The target was an SMI1 / KNR4 family protein from Capnocytophaga.

Target sequence: MIQSIIEKYKDRIAVGTKDFINITWIEQTEKKLGFPLPDSYKEMLLNYEFITVCGVDFKTIVPPEYQEDADIDIYYTYLVNLQNNLFQKDELAFLEMDEETYFFKIEEAGQANEYRVYIRDYMMNEEHLYANNFQEFLEHFFSIILGDDSKKYDKKSN

Starting minibinder sequence: SKIKEKLRDIFDRIHMPNADPEELEQLREYLDDPDVPDEVAVEALLDIVKYGGIKYAEMVIKRVVKDN

Predicted structure:
Amino acid sequence: MIQSIIEKYKDRIAVGTKDFINITWIEQTEKKLGFPLPDSYKEMLLNYEFITVCGVDFKTIVPPEYQEDADIDIYYTYLVNLQNNLFQKDELAFLEMDEETYFFKIEEAGQANEYRVYIRDYMMNEEHLYANNFQEFLEHFFSIILGDDSKKYDKKSN
Amino acid sequence: SKIKEKLRDIFDRIHMPNADPEELEQLREYLDDPDVPDEVAVEALLDIVKYGGIKYAEMVIKRVVKDN
């Protein structure tokens, strides 16, 4: 469950905990994309206005009344990445960090709309499978960046 | 004021564990003090969310200012 993973690390991440991403906004986004969003990613959207990790927002759905360039909006990100020839039509970026981007590899939907998660590593100039779905991505990513594995990399922790 | 009321609503619903506690307390004081101009409270909250990289919150705060 996405919420239990996020709540486990809540002391290390910034979240918005208010009401209601509008389900209509999710449906409109899927219509514009031409494919469904992962059910686990939608669970995150429905329970958190935003999630910020290490100073970077997970892509989300920006309310339609906001006119500013919404570079945190997942559909806008998809269009810009396609326009700039950075990603393919079957690649949906959901977390863009300075040294790496995590993206869904869109497959023909048939099994709970869950997609494999890939990493594009700009330092190593490579891409590879990172997780089999978004829930597994969160477990691995948070464990490494925020959890017990981060203690290995934090030389000054008490 | 209406702006401070909206800023307080934003502040109360954002969980920011990495924010500087002294900056959070200063913001809380600005929001509660009617003699502090709205602009000072806006900039204090913006500085906190920008430092945290919380672009969604930054967007919401800027919209509150623009609409009021």

All structures and mutation effects described here were computed, and none was measured in an experiment.

The first candidate examined was K55E, in the binder's helix 4. Predicted binding was essentially unaffected. The lysine had formed a salt bridge with target D71, whereas glutamate put a negative charge near target D57 and D71. Both residues touched target I72 and made a backbone hydrogen bond to D57. Tolerance of a charge reversal suggested that the salt bridge contributed little. The starting design remained the incumbent, the best design so far.

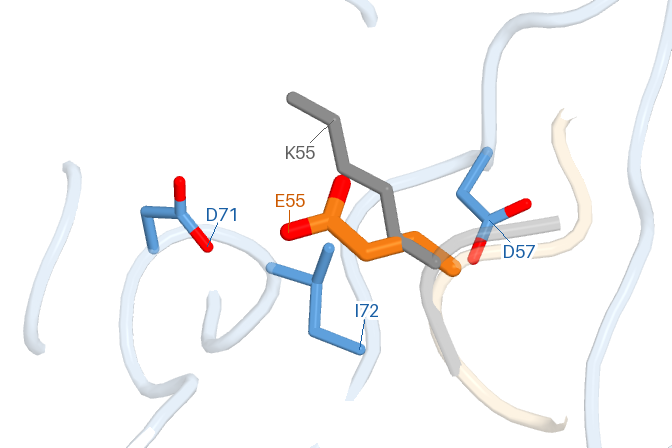
K55E is shown beside target D57, D71 and I72, with the old side chain gray, the new one orange and target residues blue. Each close-up shows one of several predicted models, with close polar atoms joined by dashes; the text follows the consensus of the predictions, so the two can differ.

N18L, applied to a binder loop, yielded a tighter predicted binder. Asparagine had only grazed target R12, and leucine grazed target D11 as well. Such faint contacts did not explain the gain. N18L was carried forward.

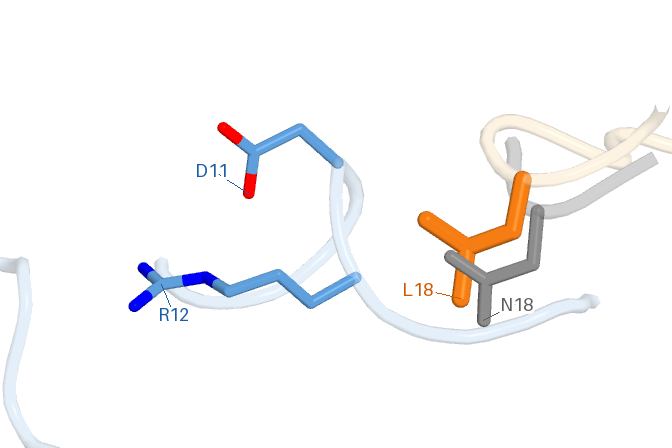
N18L is shown with target D11 and R12.

According to the prediction, Y56K in helix 4 made the binder worse at holding the target. Tyrosine had nestled among target E49, F50, T60, P63 and I72. Lysine kept most of these neighbours, adding a salt bridge to E49 and hydrogen bonds to T60 and the target backbone. Elsewhere, binder M59 lost contact with target Y66, and binder R63 lost its hydrogen bond to target E65. The new polar bonds apparently could not replace the broad surface of an aromatic ring, and tyrosine stayed.

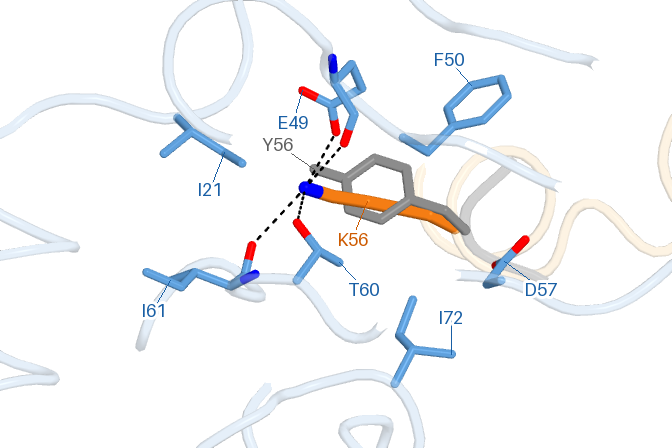
Y56K is shown among target E49, F50, T60, I61 and I72.

Were the loop mutation G53L made, recognition of the target was expected to deteriorate sharply. Glycine had lightly brushed target T52, G55, V56 and D57. The leucine variant could not be placed reliably on the target, so its contacts were unknown. The loop may have needed glycine's small size or the unusual backbone angles it permits. The incumbent stood.

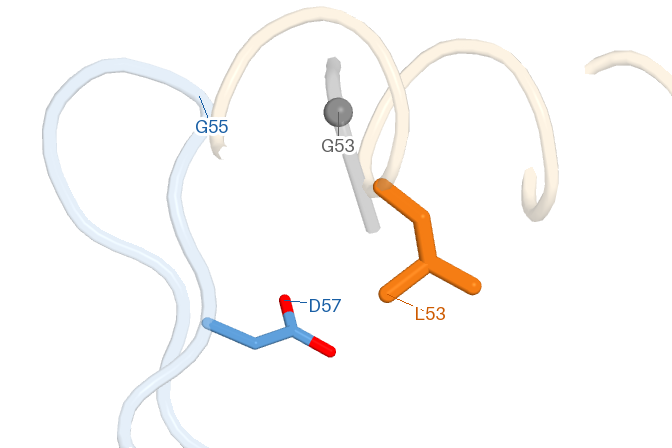
G53L is laid onto the incumbent's pose near target G55 and D57.

Next, the loop mutation P17Y was examined. Predicted binding was greatly diminished. Proline had rested against target D11, R12 and I13, and with tyrosine no trustworthy model of the complex emerged. Proline is compact and restricts its own backbone, so either added bulk or lost rigidity could have been responsible. Proline was retained.

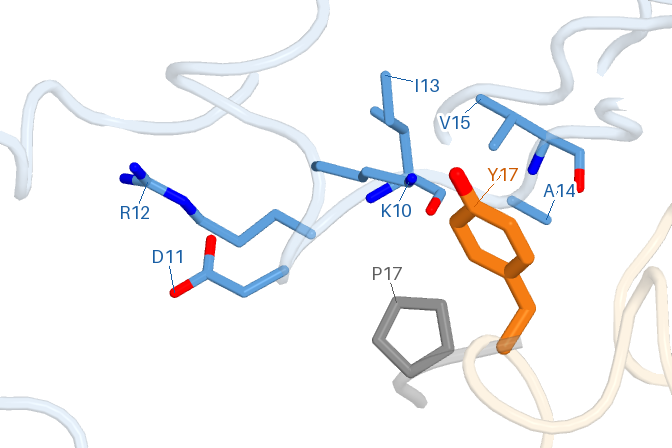
P17Y is overlaid on the incumbent's pose beside target residues K10 through V15.

R13G, applied to helix 1, yielded a design predicted to bind more tightly. Arginine had lain against target K18 and E49 and formed a salt bridge with the latter. Glycine gave up those contacts but kept the backbone pairing with target T17 and added further hydrogen bonding to it. The backbone of binder D9 also bonded to target K18, and binder K66 gained a salt bridge with target E68. Removing the long side chain may have let the binder settle more favorably. R13G joined N18L in the incumbent.

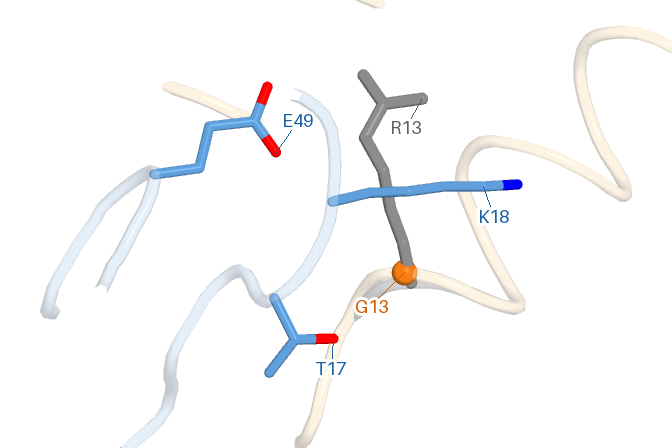
R13G is shown with target T17, K18 and E49.

By the prediction, M59E in helix 4 made the binder far worse at holding the target. Methionine had fitted against target V62, Y66, D69 and I72, whereas glutamate found no lasting contact. Binder R63 also lost its hydrogen bond to target E65. A largely hydrophobic patch bordered by an aspartate was probably a poor home for a negative charge, which is costly to remove from water. The mutation was dropped.

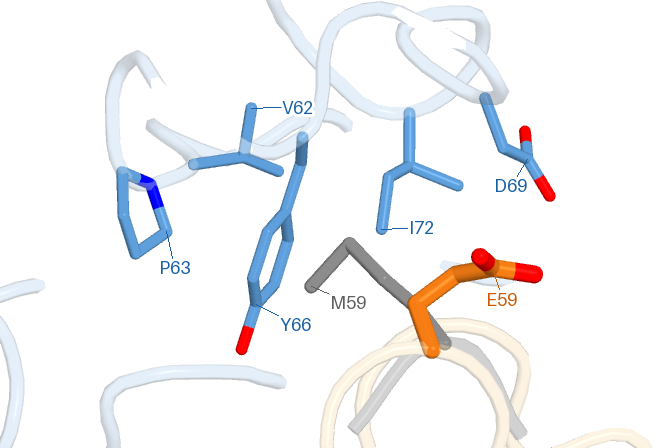
M59E is shown with target V62, P63, Y66, D69 and I72.

If G13W, Y56K and V60L were made together, recognition was predicted to deteriorate severely. Tryptophan spread over target G16, T17, F20, E49 and F50 and bonded to E49, but the backbone hydrogen bonds to T17 disappeared. Lysine lost tyrosine's bonds to target E49 and D57 while forming others to T60 and I61. Leucine touched target F20 where valine had touched Y66, and binder I14 came away from target F50. Y56K had already been unfavorable alone, but the blame here could not be apportioned. None was kept.

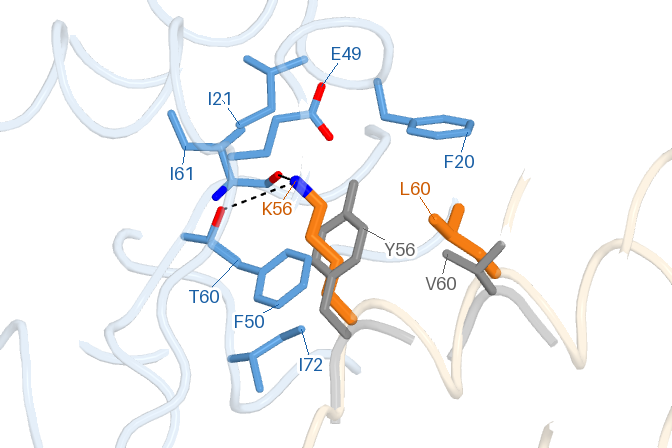
Y56K and V60L are shown with target F20, E49, F50, T60, I61 and I72.

The combination G13Q, K55Q and K66R was then examined. Modelled binding was diminished. Binder Q13 touched target K18 but lacked the backbone bonds to T17, and binder D9 lost its bond to K18. Binder Q55 gave up the salt bridge to target D71, while binder R66 preserved the one to target E68. Position 13 was the natural suspect, since tryptophan there had also coincided with lost backbone pairing, but this candidate did not isolate it. The incumbent was unchanged.

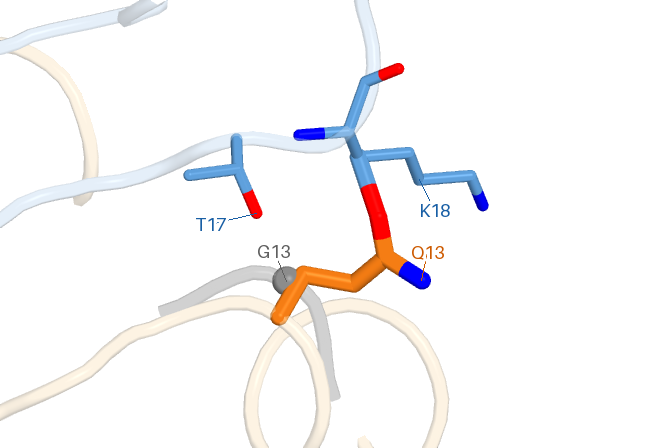
G13Q is shown beside target T17 and K18.

K55R, applied to the incumbent, yielded a roughly equivalent predicted binder. Arginine reproduced lysine's backbone hydrogen bond to target D57, its salt bridge with D71 and its contact with I72. With charge and contacts conserved there was little to separate them, and lysine stayed.

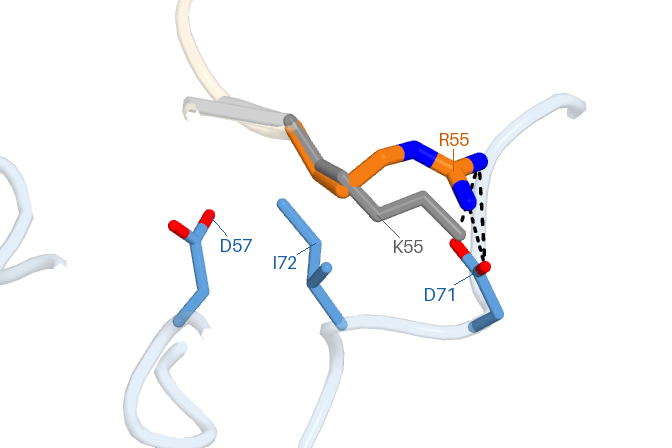
K55R is shown with target D57, D71 and I72.

According to the prediction, K55G made the binder better at holding the target. Glycine kept only the backbone hydrogen bond to target D57, shedding the contacts with D71 and I72, and binder D9 lost its bond to target K18. These losses did not explain the improvement. Together with the neutral glutamate and arginine candidates, however, they suggested that this position worked mainly through its backbone. K55G was carried forward.

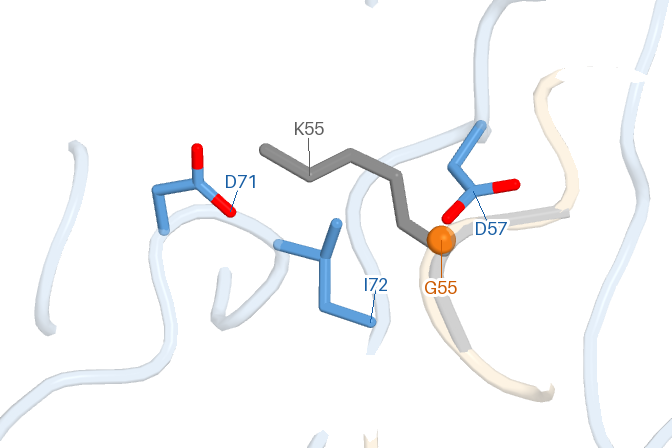
K55G is shown near target D57, D71 and I72.

Were G52L made in helix 3, recognition was expected to deteriorate markedly. Glycine had skimmed target T52 and G55, whereas leucine pressed against target F50. Binder I54 lost its hold on target A14 and F50, and binder G13 lost part of its hydrogen bonding to target T17. Binder K62 gained a salt bridge with target D69, but binder E58 came close to the like charge of target D71. In this candidate, leucine seemed to displace I54 and shift the interface. It was not adopted.

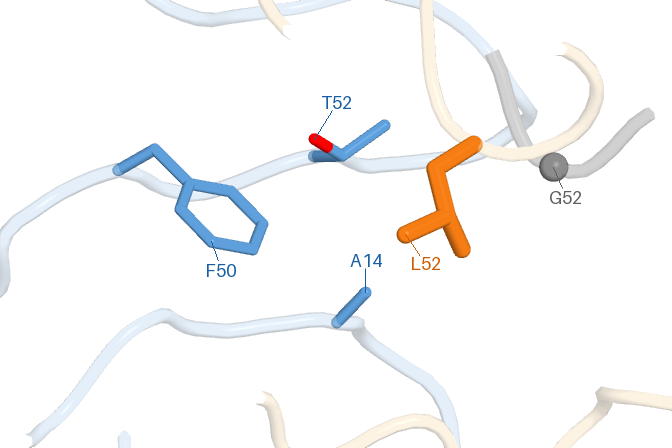
G52L is shown with target A14, F50 and T52.

P17G, I54A and R63E were examined together. Computed binding was diminished. Glycine exchanged proline's packing for a backbone hydrogen bond with target I13, and nearby binder H15 lost its packing against target V15. Alanine still touched target T52 but no longer reached A14 or F50. Glutamate stayed against target Y66 but lost arginine's contacts with the acidic target E65. Reduced packing plausibly contributed, although no single mutation could be blamed. All were discarded.

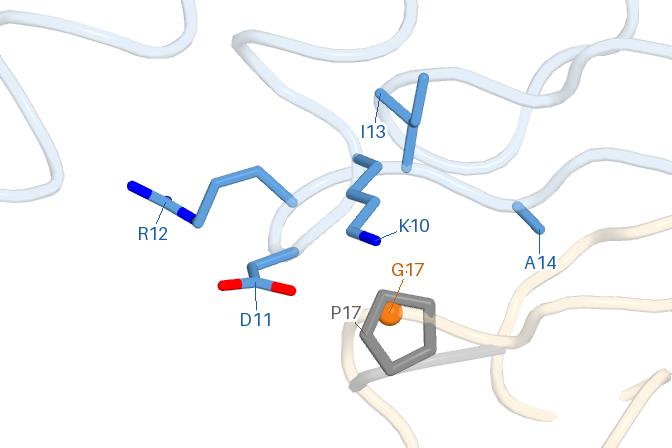
P17G is shown beside target residues K10 through A14.

E43D, G52L and V60M, applied together, yielded a tighter predicted binder. Binder position 43, in helix 3, had no persistent target contact before or after. Leucine now only skimmed target T52 and G55, leaving the contacts of binder I54 intact, and methionine lay against target Y66 as valine had. Binder D9 regained its bond to target K18, while binder P17 and R63 lost packing against target R12 and E65, respectively. Because G52L alone had been very unfavorable in the same incumbent, one or both companions evidently changed how it was accommodated, though the contacts did not show how. All three were carried forward.

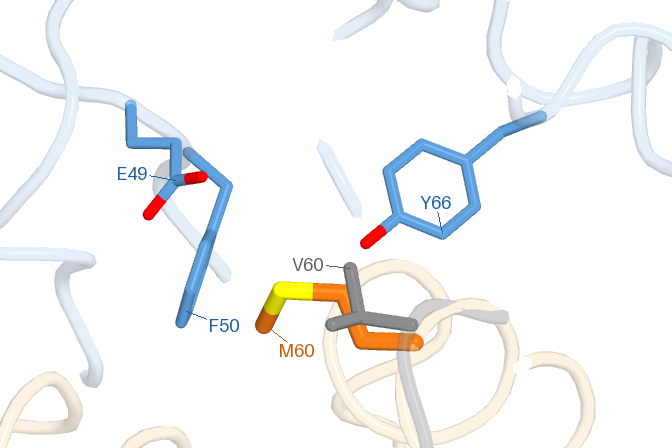
V60M is shown with target E49, F50 and Y66.

By the prediction, R63K in helix 4 left the binder about as good at holding the target. Lysine kept the contact with target Y66 and replaced arginine's hydrogen bond to the backbone of target E65 with packing against that residue. Either long, positive side chain seemed to suit this acidic stretch. Arginine was retained.

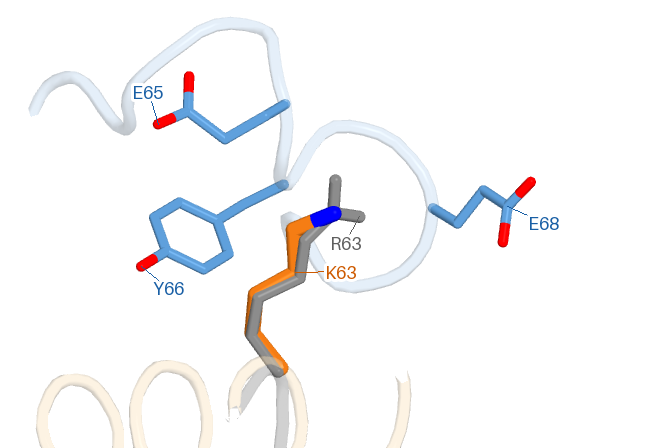
R63K is shown with target E65, Y66 and E68.

If Y56N were made, recognition was predicted to deteriorate. The smaller asparagine still touched target F50 and I72 but lost E49, T60, P63 and the backbone bond to D57. Farther along the helix, binder M60 left target Y66, binder K66 lost its salt bridge with target E68, and binder R63 traded its hydrogen bond to target E65 for a salt bridge. As with lysine, replacing the ring seemed to unsettle helix 4 more widely. Tyrosine stayed.

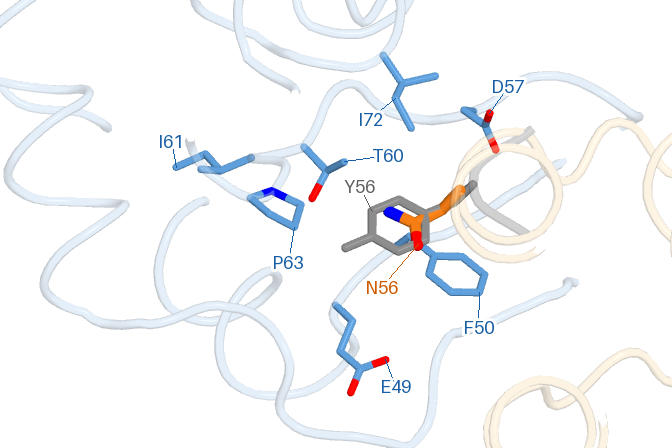
Y56N is shown among target E49, F50, D57, T60, P63 and I72.

V49I, in helix 3, was examined next. Predicted binding was essentially unaffected. Neither side chain made sustained contact with the target, so an extra methyl group probably had little to act on, although binder R63 regained packing against target E65. The incumbent stood.

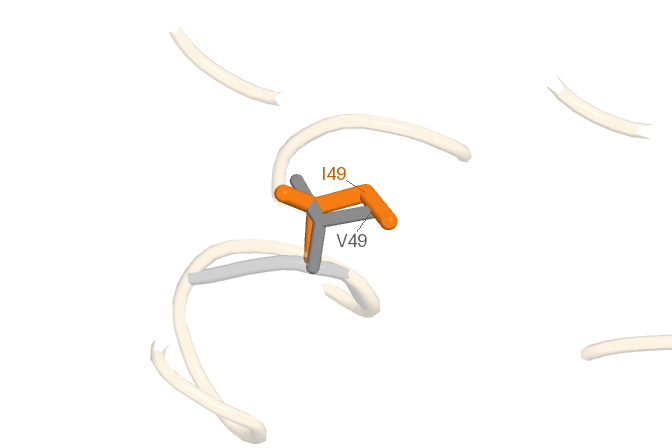
V49I is shown with no target residue close enough to be drawn.

The best design overall carried R13G, N18L, E43D, G52L, K55G and V60M. It was predicted to bind far better than the starting design, and its interface was modelled with confidence.

Final sequence: SKIKEKLRDIFDGIHMPLADPEELEQLREYLDDPDVPDEVAVDALLDIVKYLGIGYAEMMIKRVVKDN

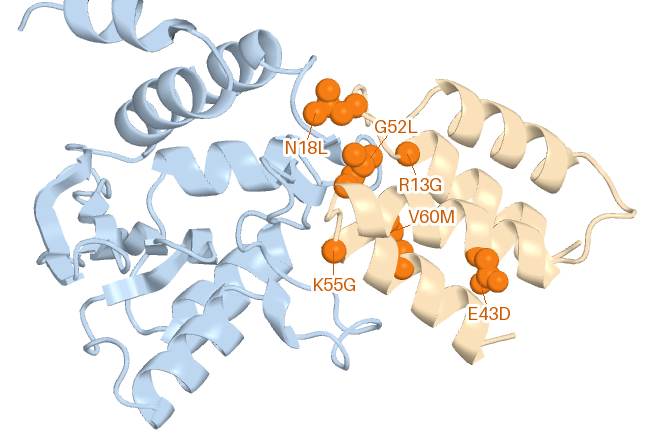
The final complex is shown with the target pale blue, the binder pale orange and the side chains that differ from the start as orange spheres.

Taken together, the predictions favored a binder with a hydrophobic centre: I54 against target A14, F50 and T52, aromatic Y56 among target F50, T60, P63 and I72, and M59 and M60 against target Y66. Shrinking position 54 was tested only in combination, but lysine or asparagine at 56 and glutamate at 59 were each unfavorable alone. At the rim, positive side chains at binder positions 63 and 66 faced target E65 and E68, and either arginine or lysine served at 63.

The predictions also favored backbone hydrogen bonds, from binder G13 and H15 to target T17 and V15, and from binder G55 and Y56 to target D57. Glycine was the best residue tried at binder positions 13 and 55, even at the cost of salt bridges. In the binder's loops, P17 and G53 were best spared bulky replacements, and leucine was preferred to asparagine at 18, beside target R12. Leucine at binder position 52 was favored only alongside E43D and V60M, and was a mutation to avoid on its own.